# Minibinder variants against a Streptomyces 3-hydroxyacyl-ACP dehydratase

The target was 3-hydroxyacyl-ACP dehydratase from Streptomyces, possibly a single domain of it.

Target sequence: MTTTREFCTPVDGTPEVTDPGTGEGPARTVVLVEPSEKVFAGHYPGFPIFPGVCIIEYVHHSALATLPEPGDDWMLAAIESTRFLSPVFPGNTITTELTWSKVKDSDALRCKAVASSERGKSAQIKLRFERRGNR

Starting minibinder, the first parent sequence: SRILRRLRRFLRRRDLEEFIEEVEEAFEELRSNPDIRLTVDYDESEDEDIEDAFLADALISAVYLFRYARARGIRVRITISFIERR

Folding the sequences together gives this model.
């Protein structure tokens, strides 16, 4: 539970894995952004917009849920890029496609994720995962 | 700067003046940080308020993400991209 909330603003949902992918094909998750998400009370009064950091939190949960290799010793080692592209509003569904690859000359894994909503692509993020003690 | 003037106008128009300082601080932190890059692309958005809300949120989110990563020794590179309508 605590490992799934690594960013500062908690989210109320849990992405559902709709396609676990293959080792080389994309995985996919979906999550409904409930209008009742607690973050909307403070972000922003009268103009609710789902925070970009919360989109990234859902992407991170999706990455953890779709890791192509087993183990509980995987750690987020780098956020190699993050692009914020468009807003997400209450009632939108976030669909995240995750493409996993091995990092050349390393045991590390890279996850290229694209989060989209009804308004189009909302975020792109590249994550690097390493096993604990492999630094 | 043109971005800050645009965001101030938006925040005042929506009765969100209490967030102006936070947005200004986020913009300055991002501008001065070599590990964070701000990229502006053209956008097909039809609603200026939506674009402005997105920009304000993206700036604040980038700061939070950077601070989270720095506190944990996680390497980070952030690009904020949005499309400016012409």
């Amino acid at each position: 539970m605590t490992t799934t909330r690594e960013f500062c603003t908690p989210v109320d949902g849990t992405p559902e894995v709709t396609d676990p992918g293959t080792g080389e094909g994309p995985a996919r998750t979906v999550v409904l952004v409930e209008p009742s998400e607690k973050v909307f009370a403070g972000h922003y009064p009268g103009f609710p917009i789902f925070p970009g950091v919360c989109i990234i939190e859902y992407v991170h949960h999706s990455a953890l849920a779709t890791l192509p290799e087993p183990g509980d010793d995987w750690m987020l080692a780098a956020i190699e890029s993050t692009r914020f592209l468009s807003p997400v509003f209450p009632g939108n569904t976030i669909t995240t496609e995750l493409t996993w690859s091995k990092v050349k000359d390393s045991d590390a894994l890279r996850c290229k994720a694209v989060a989209s909503s009804e308004r189009g692509k909302s975020a792109q993020i590249k994550l690097r995962f390493e096993r604990r003690g492999n630094r | 700067s043109r971005i800050l003037r645009r965001l101030r106008r938006f925040l005042r128009r929506r009765d969100l003046e209490e967030f102006i300082e936070e947005v200004e601080e986020a913009f300055e932190e991002l501008r001065s940080n070599p590990d964070i890059r701000l990229t502006v692309d053209y956008d097909e958005s039809e609603d200026e308020d939506i674009e402005d809300a997105f920009l304000a949120d993206a700036l604040i989110s980038a700061v939070y993400l950077f601070r989270y990563a720095r506190a944990r020794g996680i390497r980070v590179r952030i690009t904020i991209s949005f499309i400016e309508r012409r």

The structures and the effects on binding described here are reasonable estimates from a structure prediction model, and none was measured.

## 1. Mutant at Ile74, Arg75 and Arg77

The replacements were isoleucine 74 to valine, arginine 75 to phenylalanine and arginine 77 to asparagine. Ile74 lay against the target's Leu76, Ala77 and Ala78. Arg75 paired backbone to backbone with the target's Ala77 and Ile79, and formed a salt bridge with its Glu130 while sitting near its Arg128. Arg77 paired through its backbone with target Ile79 and Thr82.

Were these replacements adopted, the target would, by the prediction, be held about equally tightly. The parent sequence was kept. Val74 touched the same three residues, and Phe75 kept its backbone pairing. Removing the charge at 75 gave up an attraction to Glu130 but also a repulsion from Arg128, which may have roughly cancelled out.

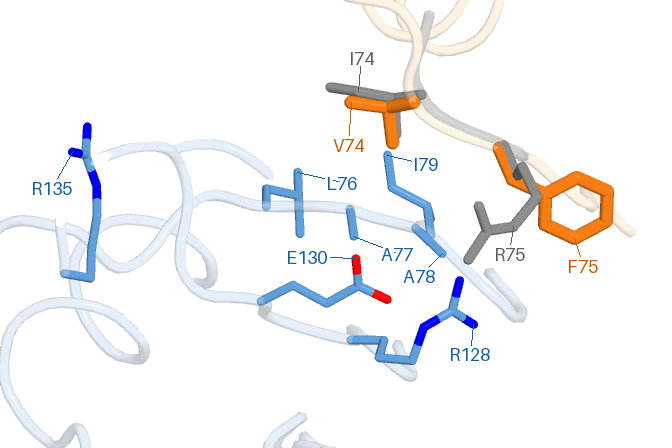
Arginine 75 to phenylalanine and isoleucine 74 to valine near target Ala77, Ala78, Ile79, Arg128 and Glu130, with the old side chain gray, the new one orange and the target's residues blue. The close-ups each come from a single predicted structure, whose polar contacts are dashed; the text follows the consensus of the predictions, so the two can differ.

## 2. Mutant at Ala53 and Ser61

Here alanine 53 to leucine and serine 61 to methionine were examined, both in the binder's third helix. Ala53 sat against target Phe47. The Ser61 side chain hydrogen-bonded to the backbone of target Gly52 and Val53, and also touched Phe84.

Binding to the target was predicted to be diminished by the pair, so the parent sequence stayed. Leu53 reached more of the target, adding Tyr44 and Ile49. Met61 still lay over Gly52 and Val53 but made no hydrogen bond, as expected of a nonpolar side chain, and that loss may have outweighed the added contact.

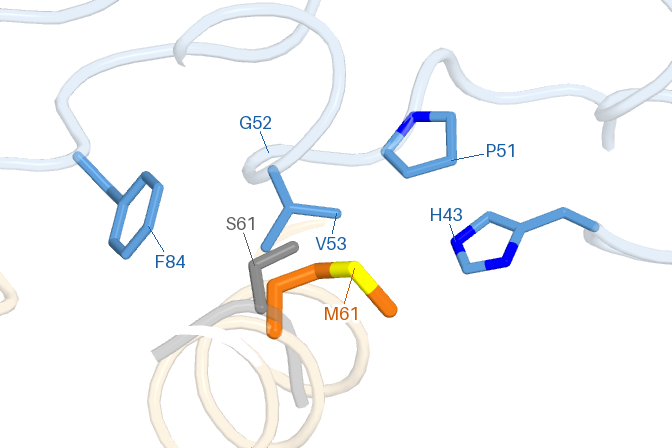
Serine 61 to methionine, with target His43, Pro51, Gly52, Val53 and Phe84.

## 3. Mutant at Arg14, Ile50 and Ala62

The replacements were arginine 14 to histidine, isoleucine 50 to valine and alanine 62 to proline. Arg14 only grazed target Gly46 and Phe47, Ile50 rested on Phe89, and Ala62 skimmed Phe84.

Carrying all three, the mutant was predicted to be a weaker binder than the parent sequence, which was retained. Val50 still met Phe89 and Pro62 sat closer to Phe84, while His14 lost its slight contact. The contacts changed little. A likelier cause is the proline, which fits poorly inside a helix, though the trial did not isolate it.

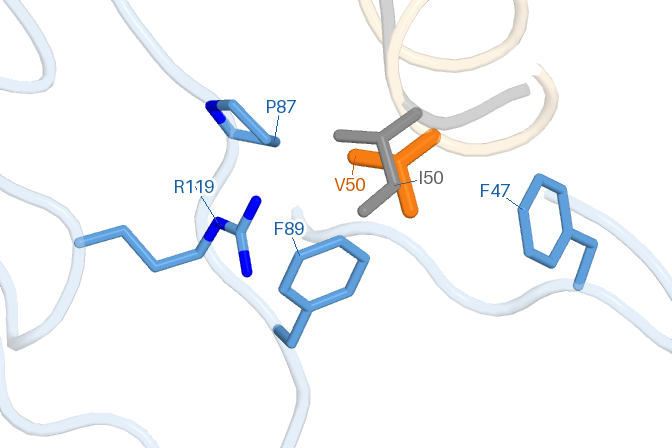
Isoleucine 50 to valine, with target Phe47, Pro87, Phe89 and Arg119.

## 4. Mutant at Ala53, Ser61 and Arg77

This mutant combined alanine 53 to serine, serine 61 to valine and arginine 77 to glutamate. In the parent sequence, Ala53 met target Phe47, Ser61 hydrogen-bonded to the backbone of Gly52 and Val53, and Arg77 paired through its backbone with Ile79 and Thr82.

Should these replacements be adopted, the target would be held far more weakly, according to the prediction. They were not carried forward. The model did not settle on a trustworthy arrangement of the complex, so no new contacts can be described. Valine cannot make serine's side-chain hydrogen bonds, which may have contributed.

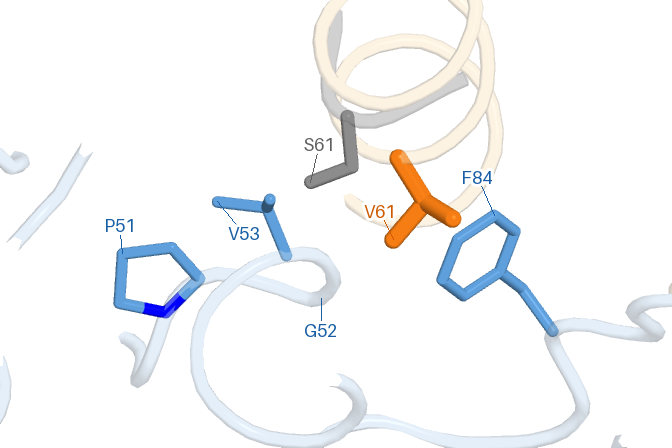
Serine 61 to valine, the variant laid onto the earlier design's pose, with target Pro51, Gly52, Val53 and Phe84.

## 5. Mutant at Phe10, Asp57 and Ser61

Here phenylalanine 10 to tyrosine, aspartate 57 to threonine and serine 61 to leucine were examined. Phe10 lay on target Phe47. Asp57 hydrogen-bonded to target His43 and to the backbone of Gly52, and touched Pro51. Ser61 bonded to the backbone of Gly52 and Val53.

Binding was predicted to be greatly diminished, and the parent sequence stood. Again the modelled complex was too uncertain for its contacts to be read. The replacements removed a negative charge near His43 and a hydroxyl beside Gly52, both plausible losses, but their shares cannot be separated.

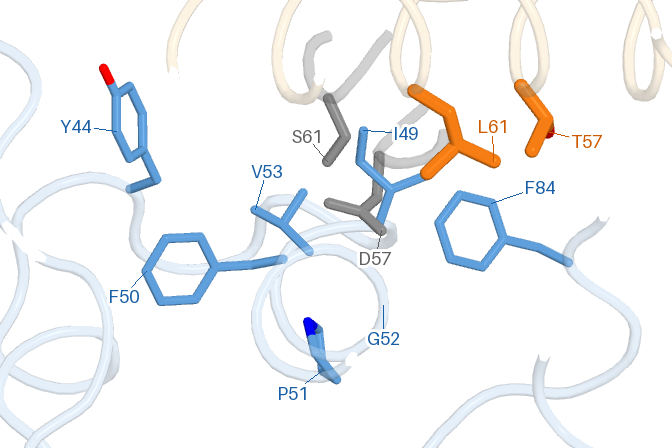
Serine 61 to leucine and aspartate 57 to threonine, with target Tyr44, Ile49, Phe50, Pro51, Gly52, Val53 and Phe84.

## 6. Mutant at Arg14 and Leu16

The replacements were arginine 14 to lysine and leucine 16 to glutamate. Arg14 brushed target Gly46 and Phe47, and Leu16 rested on Tyr44.

Carrying both, the mutant was probably a weaker binder than the parent sequence in the model's estimate, and it was set aside. Lys14 still skimmed Phe47, but Glu16 made only slight contact with Pro45, and neighboring Phe19 let go of Tyr44 and Pro45. A charged side chain is a poor substitute for leucine against an aromatic ring, which may explain part of the loss.

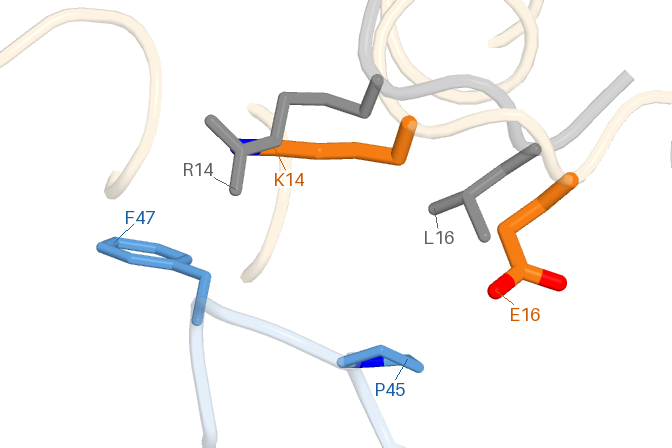
Leucine 16 to glutamate and arginine 14 to lysine, the old binder laid onto the new pose, with target Pro45 and Phe47.

## 7. Mutant at Ser61 and Val76

Serine 61 to methionine returned, this time with valine 76 to lysine. Ser61 still held the backbone of target Gly52 and Val53, and Val76 lay against Ile79.

Should the two be adopted, the prediction was that the target would be held far more weakly. The parent sequence was unchanged. No reliable contacts could be read from the modelled complex. Lysine would place a charge where valine had met a greasy isoleucine, and methionine again lacked serine's hydroxyl; either could have hurt.

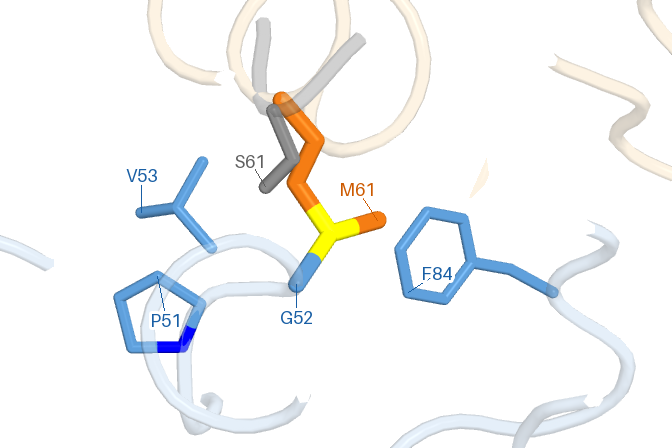
Serine 61 to methionine, with target Pro51, Gly52, Val53 and Phe84.

## 8. Mutant at Leu16, Tyr64 and Leu65

Here leucine 16 to serine, tyrosine 64 to arginine and leucine 65 to threonine were examined. Leu16 touched target Tyr44, Tyr64 touched Cys8, and Leu65 was buried among Phe7, Ile56, Ile79 and Thr82.

Binding to the target was predicted to be enhanced, and all three replacements were carried into a new parent sequence. Arg64 hydrogen-bonded to the backbone of target Glu6 and lay against Glu6, Phe7 and Val53. Thr65 kept only Ile56, and Ser16 made light contact, while Phe10, Leu11 and Ala53 all gained Tyr44. Arginine's positive charge beside Glu6 probably helped, though no single replacement was isolated.

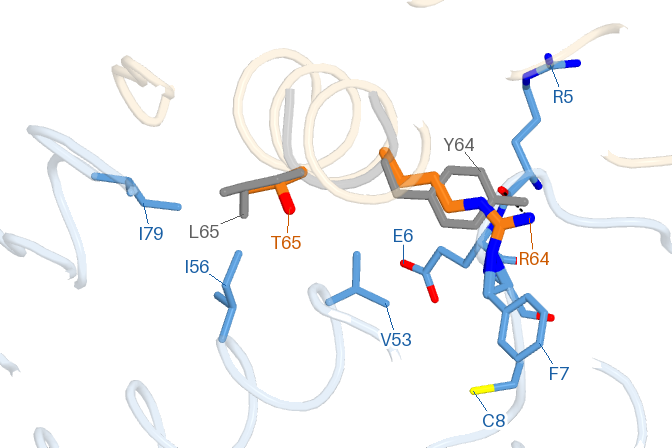
Leucine 65 to threonine and tyrosine 64 to arginine, with target Arg5, Glu6, Phe7, Cys8, Val53, Ile56 and Ile79.

## 9. Mutant at Phe19, Arg77 and Ile83

The replacements were phenylalanine 19 to glutamine, arginine 77 to tyrosine and isoleucine 83 to serine. In the new parent sequence Phe19 lay on target His43 and Tyr44, Arg77 paired through its backbone with Ile79 and Thr82, and Ile83 touched Leu85.

Carrying these, the mutant was predicted to be a weaker binder than the parent sequence, which was kept. Gln19 gained a hydrogen bond to the backbone of Gly42 but lost His43. Tyr77 reached Glu80 yet no longer paired with Thr82, and Ser83 touched nothing steadily. Trading two greasy side chains for polar ones probably cost packing.

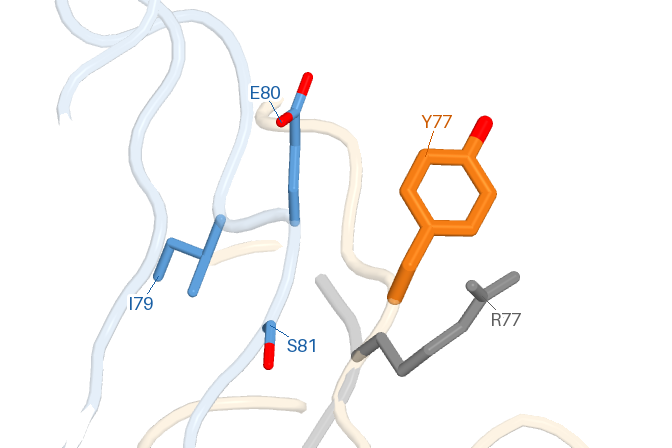
Arginine 77 to tyrosine, with target Ile79, Glu80 and Ser81.

## 10. Mutant at Ala53 and Phe54

Two adjacent replacements were made, alanine 53 to arginine and phenylalanine 54 to tyrosine. Ala53 met target Tyr44 and Phe47 and hydrogen-bonded to Tyr44 through its own backbone. Phe54 nestled among Leu85, Ser86, Pro87 and Phe84.

Were they adopted, the target would, in the model's view, be held far more weakly. The parent sequence remained. Arg53 lay over Tyr44, Phe47 and Ile49 without the backbone bond, Tyr54 retained only Pro87, and Phe10 and Leu11 both left Tyr44. Arginine's bulk in place of a small alanine may have pushed the helix away.

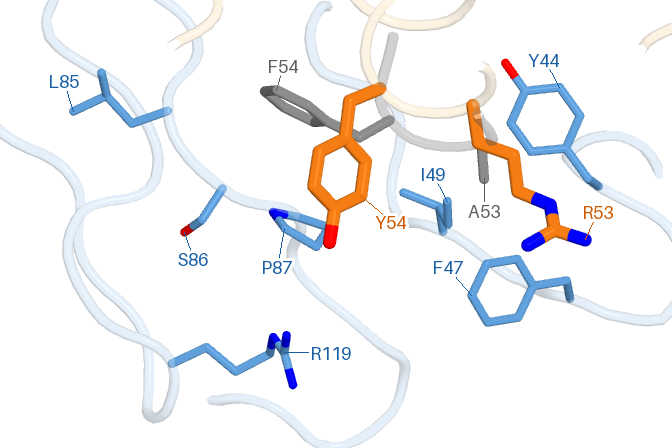
Phenylalanine 54 to tyrosine and alanine 53 to arginine, with target Tyr44, Phe47, Ile49, Leu85, Ser86, Pro87 and Arg119.

## 11. Mutant at Ile50, Asp57 and Ala58

Here isoleucine 50 to tyrosine, aspartate 57 to serine and alanine 58 to glutamate were examined. Ile50 rested on target Phe47, and Ala58 on Phe84. Asp57 bonded to His43 and the backbone of Gly52, touched Ile49 and Pro51, and reached Tyr44 through its own backbone.

Binding was predicted to be greatly diminished, and none of the three was kept. Ser57 held on to His43 and Tyr44 but lost Gly52, Ile49 and Pro51. Tyr50 added Phe89, and Glu58 still lay on Phe84. Serine is shorter than aspartate and uncharged, which may account for some of the loss.

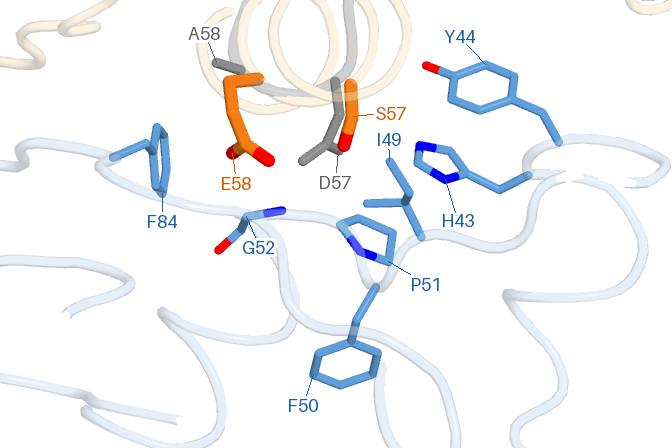
Aspartate 57 to serine and alanine 58 to glutamate, with target His43, Tyr44, Ile49, Phe50, Pro51, Gly52 and Phe84.

## 12. Mutant at Phe10, Phe54 and Phe82

Three phenylalanines were replaced: 10 and 54 by leucine, and 82 by glycine. Phe10 packed against target Tyr44 and Phe47, Phe54 filled the space by Phe84, Leu85, Ser86 and Pro87, and Phe82 grazed Leu85.

Carrying these, the mutant was probably a much weaker binder than the parent sequence, by the prediction, and it was dropped. Leu10 and Gly82 had no steady contact, and Leu54 kept only Pro87. Losing three aromatic rings plausibly emptied much of the packing.

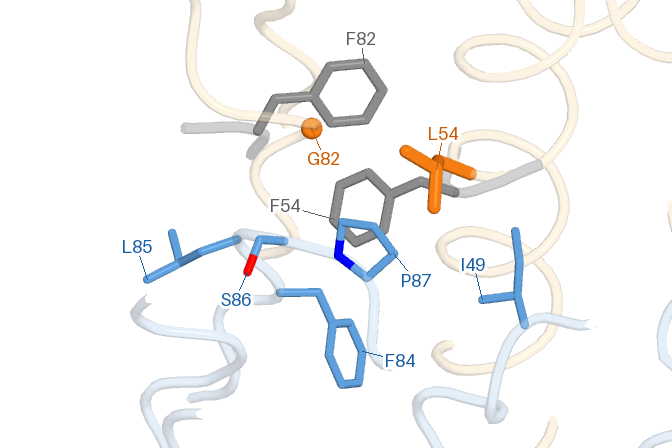
Phenylalanine 54 to leucine and phenylalanine 82 to glycine, with target Ile49, Phe84, Leu85, Ser86 and Pro87.

## 13. Mutant at Arg14, Phe19 and Arg64

The replacements were arginine 14 to methionine, phenylalanine 19 to tyrosine and arginine 64 to tyrosine. Arg14 lay on target Phe47, Phe19 on His43 and Tyr44, and Arg64 on Phe7, Val53 and Glu6, whose backbone it also hydrogen-bonded.

Should they be adopted, the target was predicted to be held more weakly, so the parent sequence stayed. Met14 kept Phe47 and gained Gly46. Tyr19 exchanged its packing for a hydrogen bond to the backbone of Gly42, and Tyr64 kept Phe7 and Val53 but lost Glu6. Giving up arginine's charge beside that glutamate may have mattered.

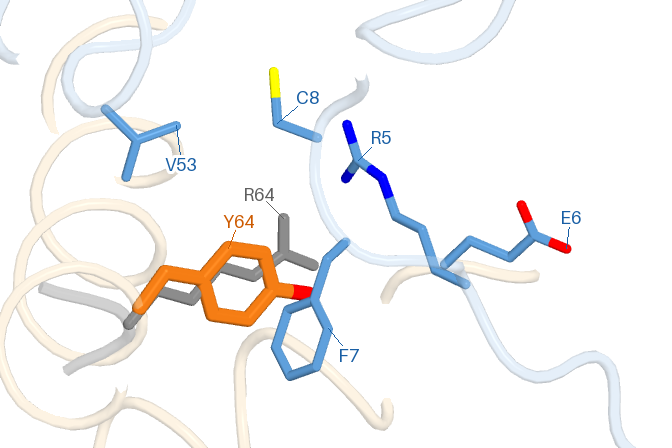
Arginine 64 to tyrosine, with target Arg5, Glu6, Phe7, Cys8 and Val53.

## 14. Mutant at Arg14, Ile74 and Val76

Here arginine 14 to lysine, isoleucine 74 to methionine and valine 76 to threonine were examined. Arg14 lay on target Phe47, Ile74 on Leu76, Ala77 and Ala78, and Val76 on Ile79.

Binding to the target was predicted to be enhanced, and the three replacements entered the parent sequence. Lys14 kept Phe47, and Met74 kept both alanines. Thr76 hydrogen-bonded to the backbone of Ile79, which valine's side chain could not do; this is a likely contributor, though not an isolated one. Elsewhere, Ala53 gained Ile49, while Arg64 lost Phe7.

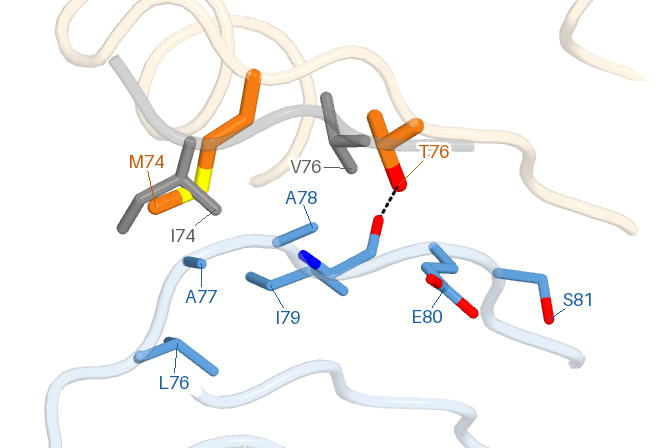
Isoleucine 74 to methionine and valine 76 to threonine, with target Leu76, Ala77, Ala78, Ile79, Glu80 and Ser81.

## 15. Mutant at Ile50, Phe54 and Thr79

The replacements were isoleucine 50 to lysine, phenylalanine 54 to leucine and threonine 79 to valine. Ile50 sat on target Phe47 and Phe89, and Phe54 on Phe84, Leu85, Ser86 and Pro87. Thr79 paired through its backbone with Thr82 and Phe84 and touched Arg83.

Carrying these, the mutant was predicted to be a far weaker binder than the parent sequence, which was retained. Lys50 barely reached Phe47, Leu54 kept Pro87 alone, and Val79 paired only with Thr82. A charged lysine between two aromatic rings probably packed poorly.

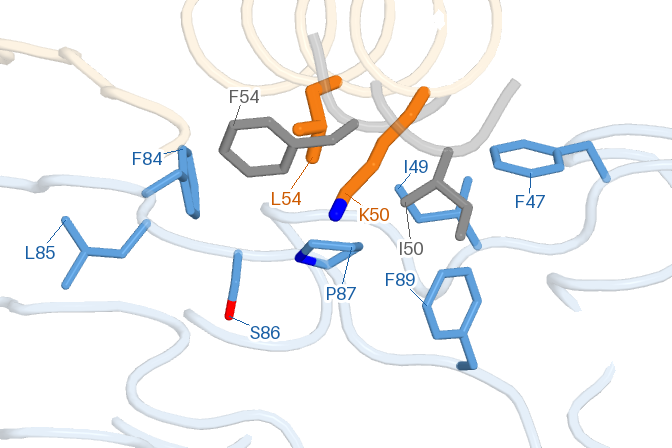
Phenylalanine 54 to leucine and isoleucine 50 to lysine, with target Phe47, Ile49, Phe84, Leu85, Ser86, Pro87 and Phe89.

## 16. Mutant at Glu46, Ala53 and Arg75

This mutant carried glutamate 46 to threonine, alanine 53 to threonine and arginine 75 to valine. Glu46 formed a salt bridge with target Arg119, Ala53 touched Tyr44, Phe47 and Ile49, and Arg75 merely skimmed Ile79 and Glu80.

Were the three adopted, the target would be held far more weakly, the model predicted, and they were discarded. Thr46 touched nothing steadily, so an attraction between opposite charges was lost. Thr53 kept the same three neighbors, yet Phe10 and Leu11 left Tyr44. The contacts do not fully explain so large a drop.

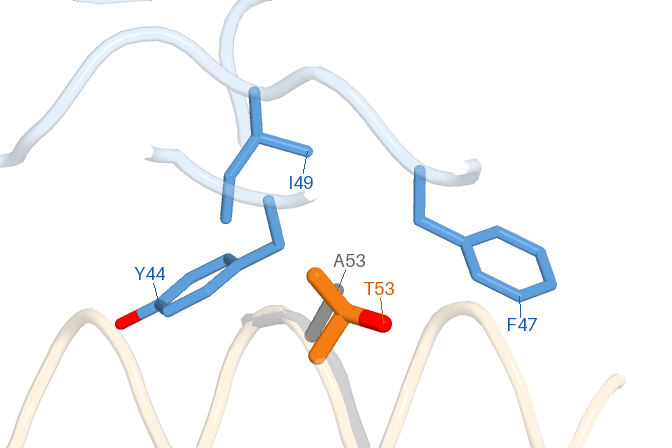
Alanine 53 to threonine, with target Tyr44, Phe47 and Ile49.

## 17. Mutant at Ile36 and Ser81

Here isoleucine 36 to leucine and serine 81 to aspartate were examined. Ile36 had no steady contact with the target. Ser81 paired through its backbone with target Phe84 and touched Leu85.

Binding to the target was predicted to be enhanced, and both replacements were kept. Leu36 still touched nothing, while Asp81 held its backbone pairing and formed a salt bridge with target Arg83. That attraction between opposite charges is the likeliest reason, although the two replacements were not tested apart.

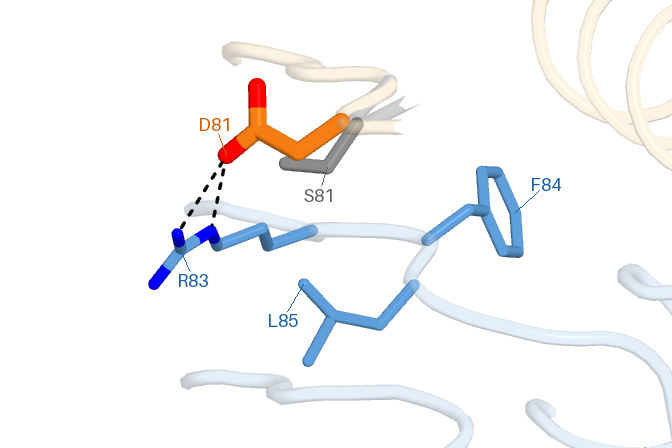
Serine 81 to aspartate, with target Arg83, Phe84 and Leu85.

## The best design and what this target wants

The last mutant was the best of the series, and was predicted to bind far better than the starting design. It carried the replacements from mutants 8, 14 and 17.

Final sequence: SRILRRLRRFLRRKDSEEFIEEVEEAFEELRSNPDLRLTVDYDESEDEDIEDAFLADALISAVRTFRYARARGMRTRITIDFIERR

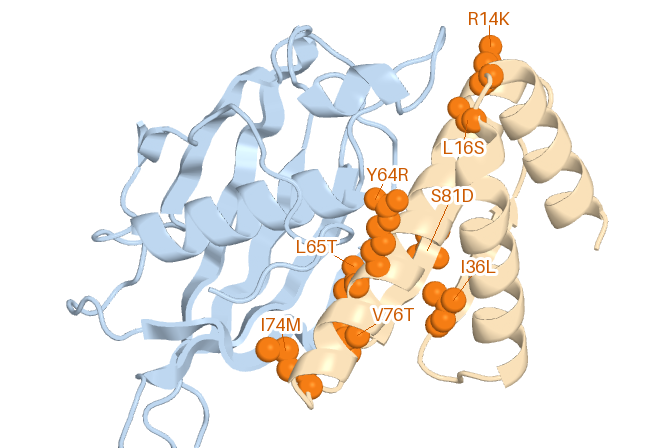
The whole final complex, with the target pale blue, the binder pale orange and the side chains that differ from the start shown as orange spheres.

The predictions favor a third helix that combines greasy packing with a few exact polar contacts. Phe54 should stay aromatic and free of a hydroxyl to fill the space by target Phe84 to Pro87; tyrosine and leucine both came with large losses. Ile50 suits target Phe47 and Phe89, and valine, tyrosine and lysine there all accompanied losses. Position 53 favors small alanine against Tyr44, as leucine, serine, arginine and threonine all fared worse in combination.

Asp57 and Ser61 do the polar work, at target His43 and the backbone of Gly52 and Val53. Threonine or serine at 57, and any of three greasy side chains at 61, went with weaker predicted binding. On the first two helices, Phe10 and Phe19 are best left as phenylalanine near Tyr44, and a positive charge at 14 is tolerated beside Phe47.

Along the edge strand, backbone pairing with target residues 79 to 84 needs protecting. Threonine suits position 76 and lysine probably does not, while aspartate at 81 can answer Arg83. Arginine at 64 looks useful near Glu6. What to avoid is bulk at 53, charge at 50, and the loss of hydrogen-bonding groups at 57 and 61. Because every mutant combined replacements, these remain leanings for each position rather than settled rules.